# Shaping a nanobody interface against a plasmid stabilization system protein

The target is a plasmid stabilization system protein from the PVC group of bacteria, or possibly one domain of it.

Target sequence: MNVQLSGEAERDLLNGVAFYDGGDRHAGDHFLESLTTDLRSLSFLGGVHAMRHGYHCMSASRFPFAIYYAVDSGSIFVIAILDERRDPGWIANRLQLG

The site is largely helical, with contributions from a strand and a loop, and mixes aliphatic side chains with charged and polar ones. The binder is a 115-residue nanobody.

Starting sequence: QLQLVESGGGLVQAGGSMRLSCAASRNIKNMETGWHRQAPGKQRELVAKIYLIDIDYADSVKGRFTISRDNTKNTVYLQMNSLKVEDTAVYYCAATNVDTGETYWGQGTQVTVSS

A model of the two together, with the target as the first chain:
């Protein structure tokens, strides 16, 4: 299956990189590498993850982040990449567009 | 300034394998990176490129070549398997800043595939 990031998911990913770079220069590099590996796995694992907030939710393998995505006509569309430790209300609002 | 230095090229027999490396002088997290090649008498062509989760290959190399990137080492790799004589070319590393559109090129490394 083809995997695509929304503009907001791309910003989430890069914001996560910046967050980890803030105190440890190499942590952002590891975050990016780990997260892109997880995201690419959706090309063959897409659709297998449980639903949360109306989207499939895959936990990142090495970081406390969740990847929210939809399956549409054999394509995977990633809509958000969020820190799992954020306030649940904030996460719900982000995924419901407000 | 970003500098790109290719290595790993050389002479290989048809059917063989070779791995190219491209070391970047600084962080490449916001860059689309890849490999182009130019055979004698031909125009430079895209071989493979990678940005975040997006990977693209030229049709002529699909299934034989694999691009990968190690952001912790600022290095882009091209694994070339099942090499053919028509893969003979100078291979260039390229990186494009996705925010500015500026593209940087390496000096190239020769790959020669003998029959």
């Amino acid at each position: 299956m083809n995997v695509q990031l929304s503009g907001e998911a791309e910003r989430d990913l890069l914001n996560g990189v910046a967050f980890y770079d803030g105190g440890d220069r190499h942590a952002g590099d590891h975050f990016l590498e780990s997260l892109t590996t997880d995201l690419r796995s959706l090309s063959f694992l897409g659709g297998v993850h449980a639903m949360r907030h109306g989207y499939h939710c895959m936990s990142a393998s090495r970081f406390p982040f969740a990847i929210y995505y939809a399956v549409d006509s054999g394509s995977i569309f990633v809509i958000a990449i969020l820190d799992e430790r954020r306030d649940p209300g904030w996460i719900a609002n982000r995924l419901q567009l407000g | 300034q970003l500098q790109l230095v290719e290595s790993g090229g050389g002479l290989v027999q048809a059917g063989g394998s070779m791995r190219l490396s491209c070391a970047a002088s600084r962080n490449i997290k916001n860059m689309e990176t890849g490999w182009h090649r130019q055979a004698p008498g031909k125009q430079r062509e895209l071989v493979a490129k990678i940005y975040l989760i997006d990977i693209d290959y030229a049709d002529s190399v699909k299934g034989r070549f694999t691009i990968s990137r190690d952001n912790t080492k600022n290095t882009v790799y091209l694994q070339m398997n099942s090499l053919k004589v028509e893969d003979t070319a100078v291979y260039y590393c390229a990186a494009t800043n996705v925010d500015t559109g500026e593209t940087y090129w390496g000096q190239g490394t020769q790959v020669t595939v003998s029959s």

Residues are numbered sequentially along each chain, not by an antibody convention. All structures and outcomes are computed, and none has been confirmed by experiment. Each candidate is made from, and compared with, the best design so far, called the incumbent.

## 1. Serine in place of Tyr51

The first edit puts serine in place of Tyr51, in the binder's CDR2. The starting design cannot be placed reliably on the target, so the tyrosine has no assignable partners. With serine applied, predicted binding is reduced. The placement stays uncertain, leaving the loss unexplained.

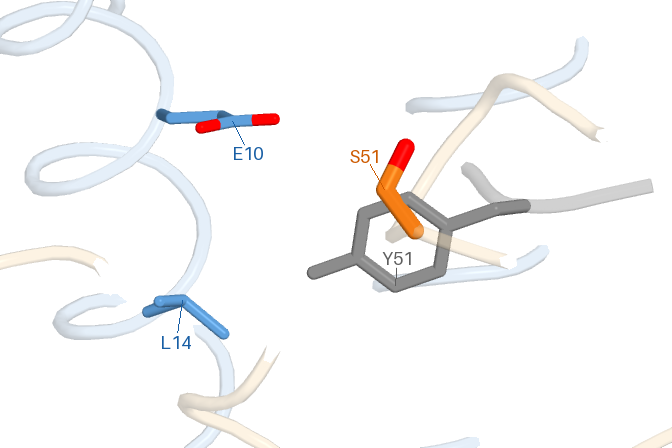
Serine (orange) in place of binder Tyr51 (gray), with target Glu10 and Leu14 in blue. In every panel, a dashed line is a polar contact in that particular model; a bond that most other predictions lack is treated as absent in the text.

## 2. Tryptophan in place of Ile53

The contacts of binder Ile53, also in CDR2, are likewise undefined. Introducing tryptophan is expected to lower binding. No dependable arrangement emerges, so excess bulk is only a possible cause.

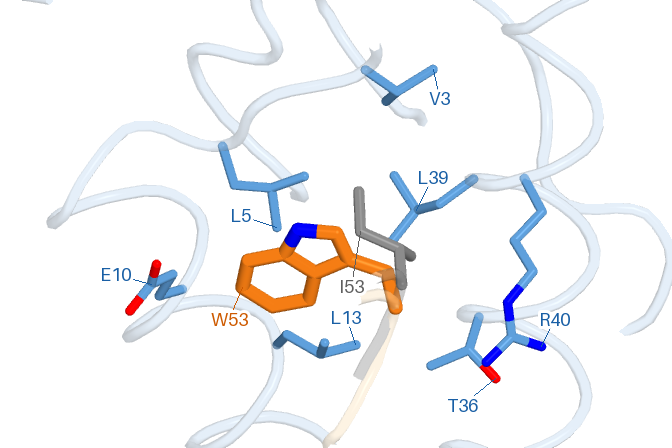
Tryptophan in place of binder Ile53, with target residues including Val3, Leu5, Thr36, Leu39 and Arg40.

## 3. Glutamine in place of Tyr51

Glutamine offers hydrogen bonding without the ring of binder Tyr51, whose partners remain unknown. For this candidate, computed affinity decreases relative to the incumbent. The complex is again uncertain, but the serine and glutamine results together suggest that polarity alone cannot replace tyrosine.

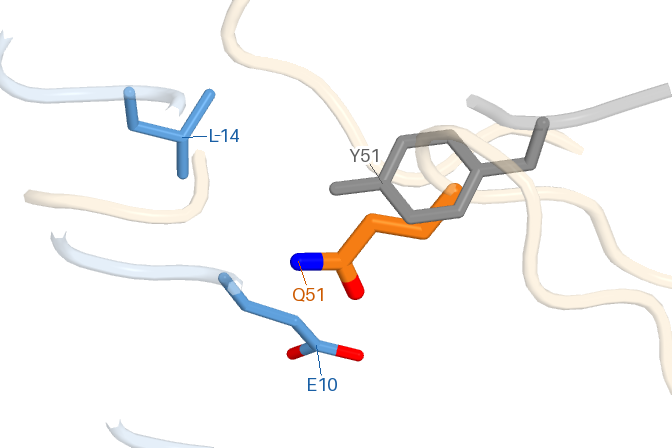
Glutamine in place of binder Tyr51, with target Glu10 and Leu14.

## 4. Glutamate in place of Leu52

Binder Leu52 is a nonpolar CDR2 residue with no established contacts. When glutamate is tried, modelled binding drops. No new contacts can be trusted, though the cost of desolvating a charge is one plausible reason.

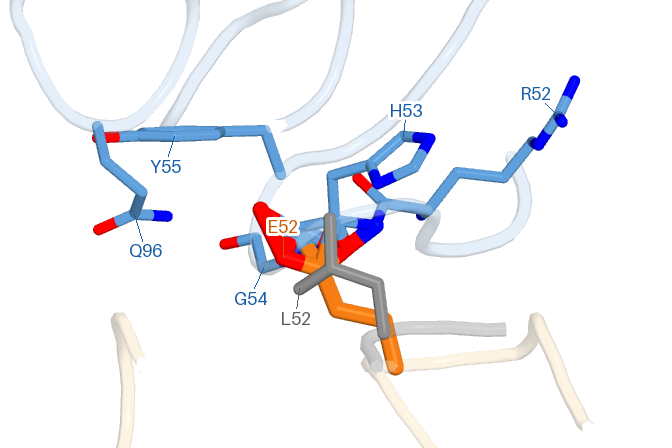
Glutamate in place of binder Leu52, with the old binder laid onto the new pose and target Arg52, His53, Gly54, Tyr55 and Gln96 drawn.

## 5. Serine in place of Ile53

This edit trades binder Ile53, still without defined partners, for a small hydroxyl-bearing side chain. With serine applied, binding is predicted to weaken. The binder's position remains unresolved, but lost hydrophobic surface may be responsible.

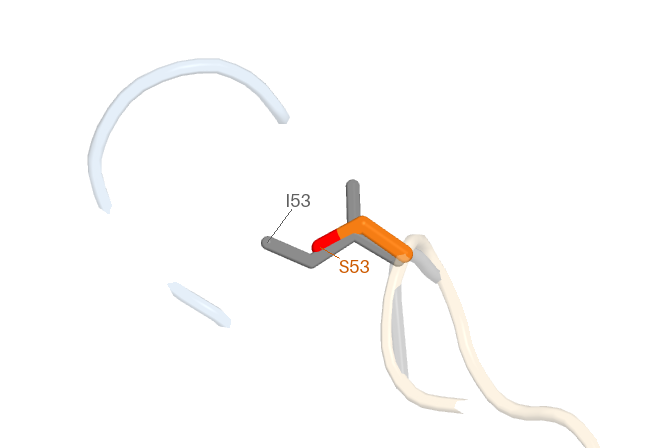
Serine in place of binder Ile53, with the old binder laid onto the new pose and no target residue near enough to draw.

## 6. Glutamine in place of Ile53

The same isoleucine now gives way to a longer polar side chain. Introducing glutamine lowers predicted binding. The geometry is too uncertain to show why, although serine and glutamine both point toward a nonpolar preference.

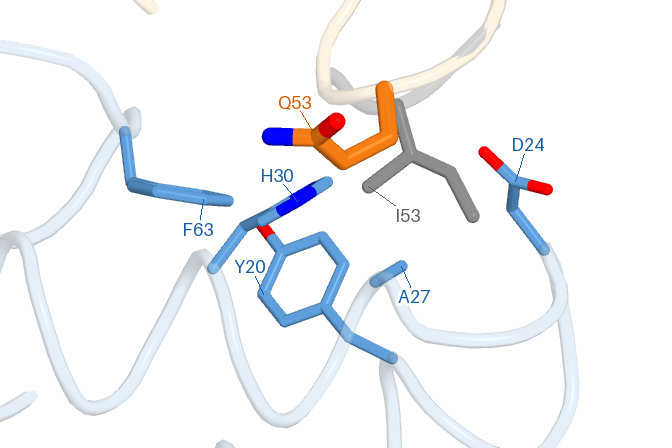
Glutamine in place of binder Ile53, with the old binder laid onto the new pose and target Tyr20, Asp24, Ala27, His30 and Phe63 drawn.

## 7. Lysine in place of Asn27

Lysine adds a positive charge to CDR1 in place of binder Asn27, whose contacts are undetermined. Computed affinity increases relative to the incumbent, and the edit is carried forward.

The nanobody now adopts a credible pose, in which its Lys27 hydrogen-bonds to target His26 and forms a salt bridge with target Asp29. This charge pairing plausibly helps settle CDR1 against the site.

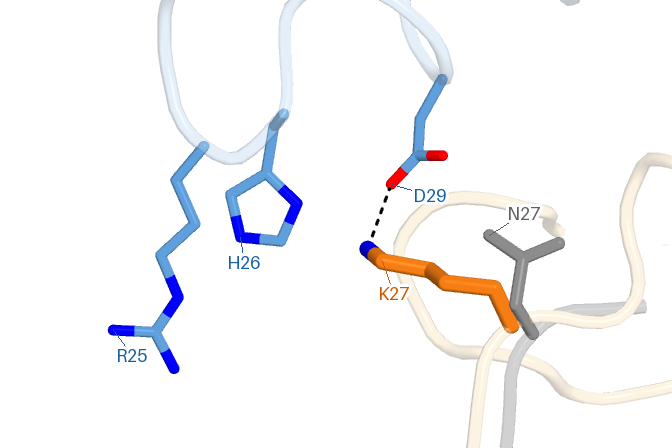
Lysine in place of binder Asn27, with target Arg25, His26 and Asp29.

## 8. Phenylalanine in place of Ile53

In the incumbent, binder Ile53 nestles between Val3 and Leu5 of the target's strand and Thr36, Leu39 and Arg40 on its helical surface. When phenylalanine is tried, modelled binding drops sharply. The pose is no longer dependable, suggesting that this mostly nonpolar patch accommodates a rigid aromatic ring poorly, in keeping with the tryptophan result.

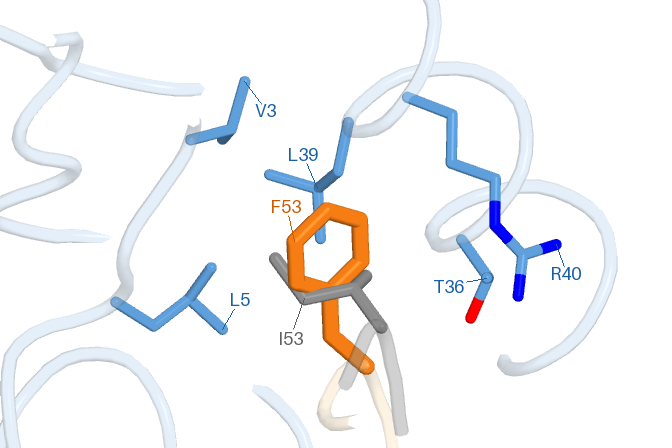
Phenylalanine in place of binder Ile53, with target Val3, Leu5, Thr36, Leu39 and Arg40.

## 9. Leucine in place of Ile53

Leucine matches the size of binder Ile53, which rests on that same patch, but branches one carbon farther from the backbone. With leucine applied, predicted binding is reduced. The placement again becomes uncertain. Because the two residues are isomers, shape probably matters here as well as hydrophobicity.

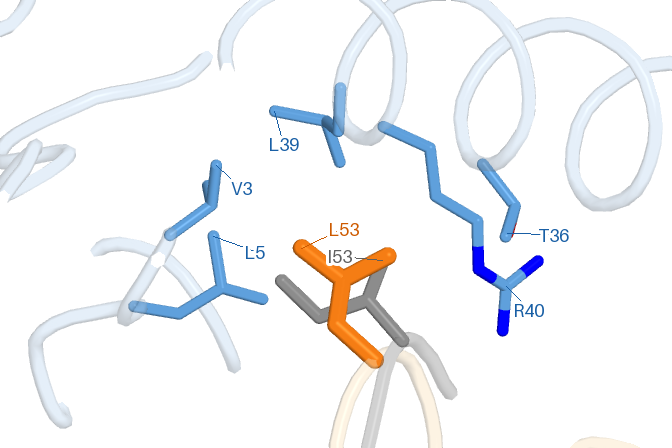
Leucine in place of binder Ile53, with target Val3, Leu5, Thr36, Leu39 and Arg40.

## 10. Asparagine in place of Lys27, valine in place of Ile28

This candidate restores asparagine in place of binder Lys27, which engages target His26 and Asp29, and puts valine in place of binder Ile28, which has no persistent target contact. Introducing the pair is expected to raise binding, and both edits are kept.

Binder Asn27 hydrogen-bonds to target Asp29, while Val28 makes no lasting contact. In the binder's framework, Asp70 no longer lies near the like-charged target Glu33, and Asn71 loses a backbone hydrogen bond to that glutamate. Val28 is now the only difference from the start, so it accounts for the gain over that design. It may act indirectly, by adjusting how CDR1 sits, and eased charge repulsion may contribute to the gain over candidate 7.

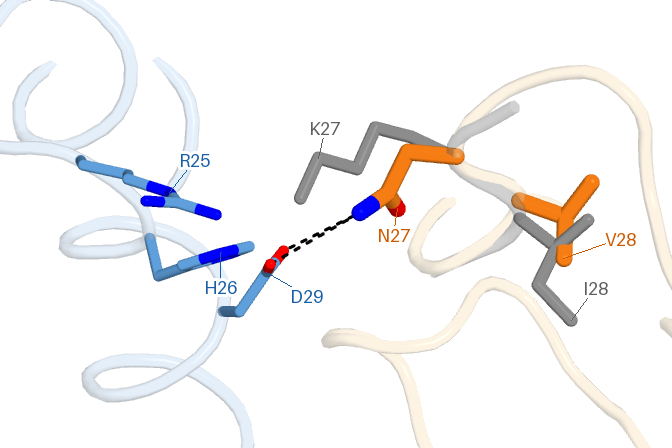
Asparagine and valine in place of binder Lys27 and Ile28, with target Arg25, His26 and Asp29.

## 11. Valine in place of Tyr51, leucine in place of Ile53

Valine replaces binder Tyr51, which hydrogen-bonds to target Glu10, and leucine replaces binder Ile53 on the nonpolar patch. Computed affinity falls far below the incumbent's. No reliable pose remains. Losing the hydrogen bond and ring may compound a poorer fit by leucine, but their shares cannot be separated.

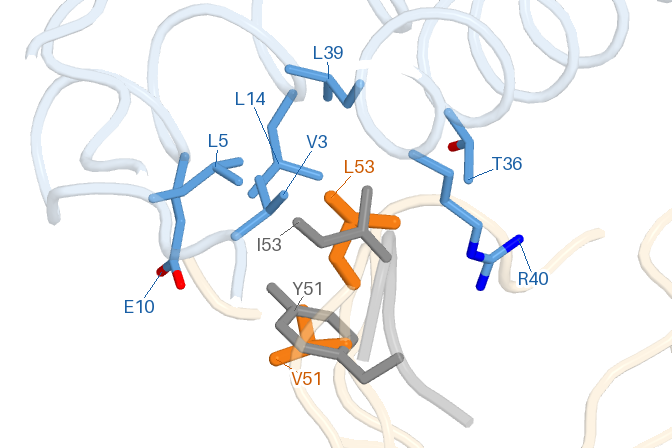
Valine and leucine in place of binder Tyr51 and Ile53, with target residues including Leu5, Glu10, Leu14, Leu39 and Arg40.

## 12. Arginine in place of Lys29, tyrosine in place of Glu32

Binder Lys29, in CDR1, lies against target Val17, Gly28, Asp29 and Leu32 and forms salt bridges with target Asp21 and Asp29. Binder Glu32 has no consistent partner on the target. When arginine and tyrosine, respectively, are tried, modelled binding drops.

Arg29 keeps the salt bridges and the packing against target Val17 and Leu32, but loses the packing against Gly28 and Asp29. Binder Tyr32 gains no stable contact. The broad guanidinium group may fit less snugly, although the tyrosine could also be responsible.

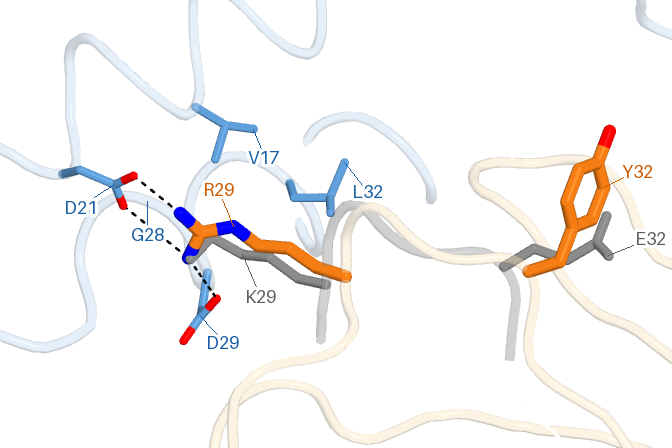
Arginine and tyrosine in place of binder Lys29 and Glu32, with target Val17, Asp21, Gly28, Asp29 and Leu32.

## 13. Phenylalanine in place of Tyr51, leucine in place of Ile53

Phenylalanine replaces binder Tyr51, the partner of target Glu10, while leucine again replaces binder Ile53 on the nonpolar patch. With both applied, predicted binding is reduced.

Phe51 only grazes target Glu10 and Leu14. Leu53 retains target Leu5, Leu39 and Arg40 but misses Val3 and Thr36. Binder Asp99 gains a salt bridge with target Arg11, yet binder Leu52 loses its backbone hydrogen bond to target Arg40, and target Asp29 loses its hydrogen bond with binder Asn27 and its packing with binder Lys29. The setback is milder than in candidate 11, which differs only at position 51, suggesting that the ring is useful even without its hydroxyl.

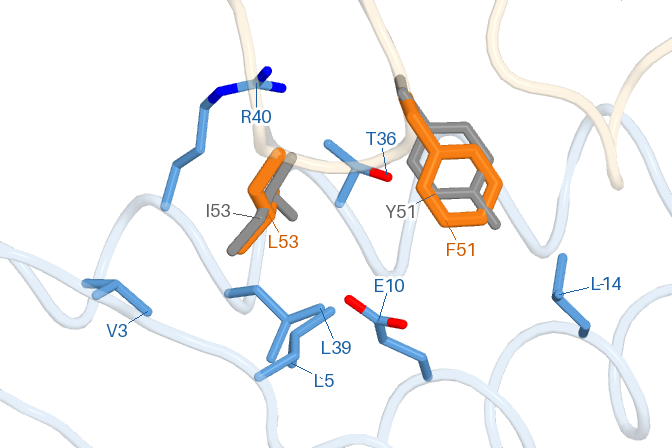
Phenylalanine and leucine in place of binder Tyr51 and Ile53, with target Val3, Leu5, Glu10, Leu14, Thr36, Leu39 and Arg40.

## 14. Serine in place of Asn30, valine in place of Tyr51

Serine replaces binder Asn30, a CDR1 residue that brushes target Leu14, and valine replaces binder Tyr51, which bonds to target Glu10. Introducing both is expected to lower binding greatly. The complex becomes too uncertain to interpret. Valine at position 51, shared with candidate 11, is the likelier cause, but it is never tested alone.

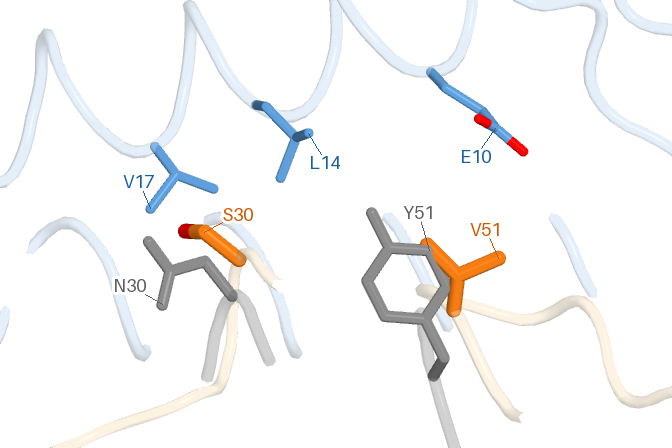
Serine and valine in place of binder Asn30 and Tyr51, with target Glu10, Leu14 and Val17.

## 15. Aspartate in place of Asn97

Aspartate adds a negative charge to CDR3 in place of binder Asn97, which has no sustained contact with the target. Computed affinity decreases relative to the incumbent. Asp97 also lacks a steady partner, and binder Lys29 loses its packing against target Asp29. The contacts do not explain this indirect effect, though an added negative charge may suit the site's acidic residues poorly.

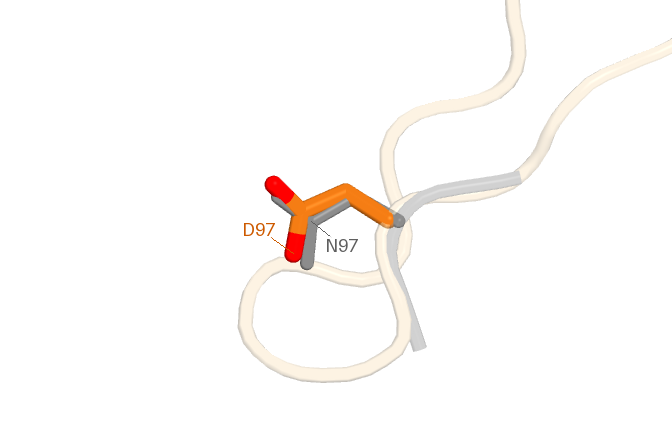
Aspartate in place of binder Asn97, with no target residue near enough to draw.

## 16. Glutamine in place of Asn27, leucine in place of Ile50

Binder Asn27 hydrogen-bonds to target Asp29, and binder Ile50, in CDR2, just reaches target Arg40. When glutamine and leucine, respectively, are tried, modelled binding holds about steady, and the incumbent stays.

Gln27 gives up the hydrogen bond and skims target Asp21, while Leu50 keeps the faint contact with target Arg40. That hydrogen bond therefore seems dispensable, unless the leucine offsets its loss.

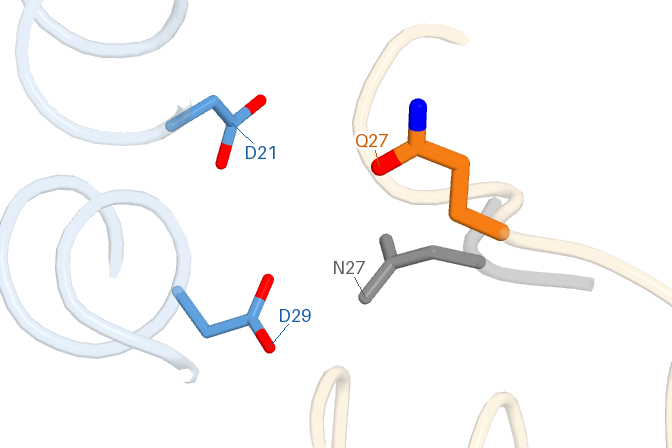
Glutamine in place of binder Asn27, with target Asp21 and Asp29.

## 17. Leucine in place of Asn30

This edit exchanges the amide of binder Asn30, in slight contact with target Leu14, for a hydrocarbon of similar shape. With leucine applied, predicted binding is enhanced, and the edit is kept.

Leu30 lightly touches target Leu14 and Leu32. A nonpolar side chain probably suits these leucines better, although such marginal contacts may not explain the whole gain.

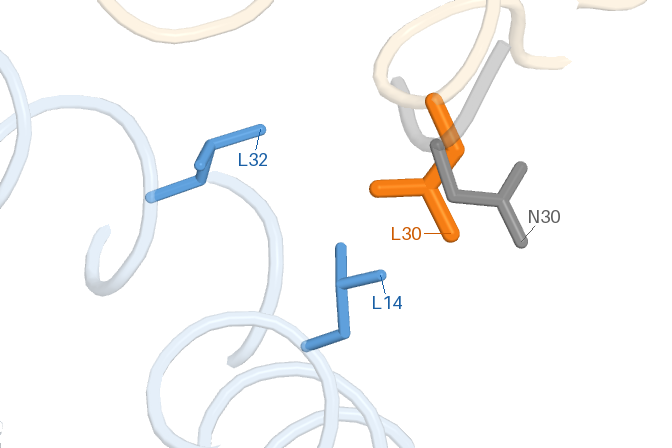
Leucine in place of binder Asn30, with target Leu14 and Leu32.

## The resulting design and what the target favors

Candidate 17 is the best design overall, carrying valine in place of Ile28 and leucine in place of Asn30. Its predicted binding is far better than the starting design's, and its interface is modelled with moderate confidence.

Final sequence: QLQLVESGGGLVQAGGSMRLSCAASRNVKLMETGWHRQAPGKQRELVAKIYLIDIDYADSVKGRFTISRDNTKNTVYLQMNSLKVEDTAVYYCAATNVDTGETYWGQGTQVTVSS

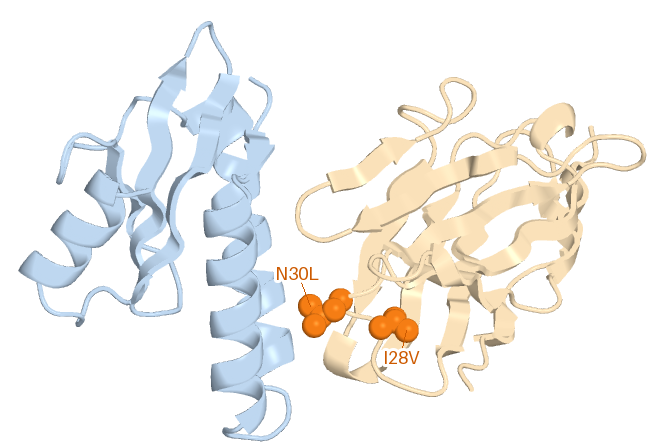
The whole final complex, with the target pale blue, the binder pale orange and the side chains that differ from the start as orange spheres.

The predictions favor a largely hydrophobic CDR2. Binder Ile53 sits against target Val3, Leu5, Thr36 and Leu39, and binder Leu52 against target Glu10 and Leu14. Both also engage target Arg40 through backbone hydrogen bonding, and binder Ile55 rests on that arginine. Position 51 favors tyrosine, which combines a ring with a hydroxyl for target Glu10.

In CDR1, the predictions favor lysine at position 29, where the chain crosses target Val17 and Leu32 and the charge meets target Asp21 and Asp29. They also favor valine at binder position 28 and leucine at 30. Binder position 27 appears more tolerant of different polar residues, with asparagine bonding to target Asp29. Framework Asn71 and Thr72 complete the interface against target Asp29 and His26, respectively.

The predictions disfavor aromatic, polar or differently branched residues at binder position 53, loss of the ring at 51, and negative charge at 52 or 97. They also count against arginine at 29 combined with tyrosine at 32.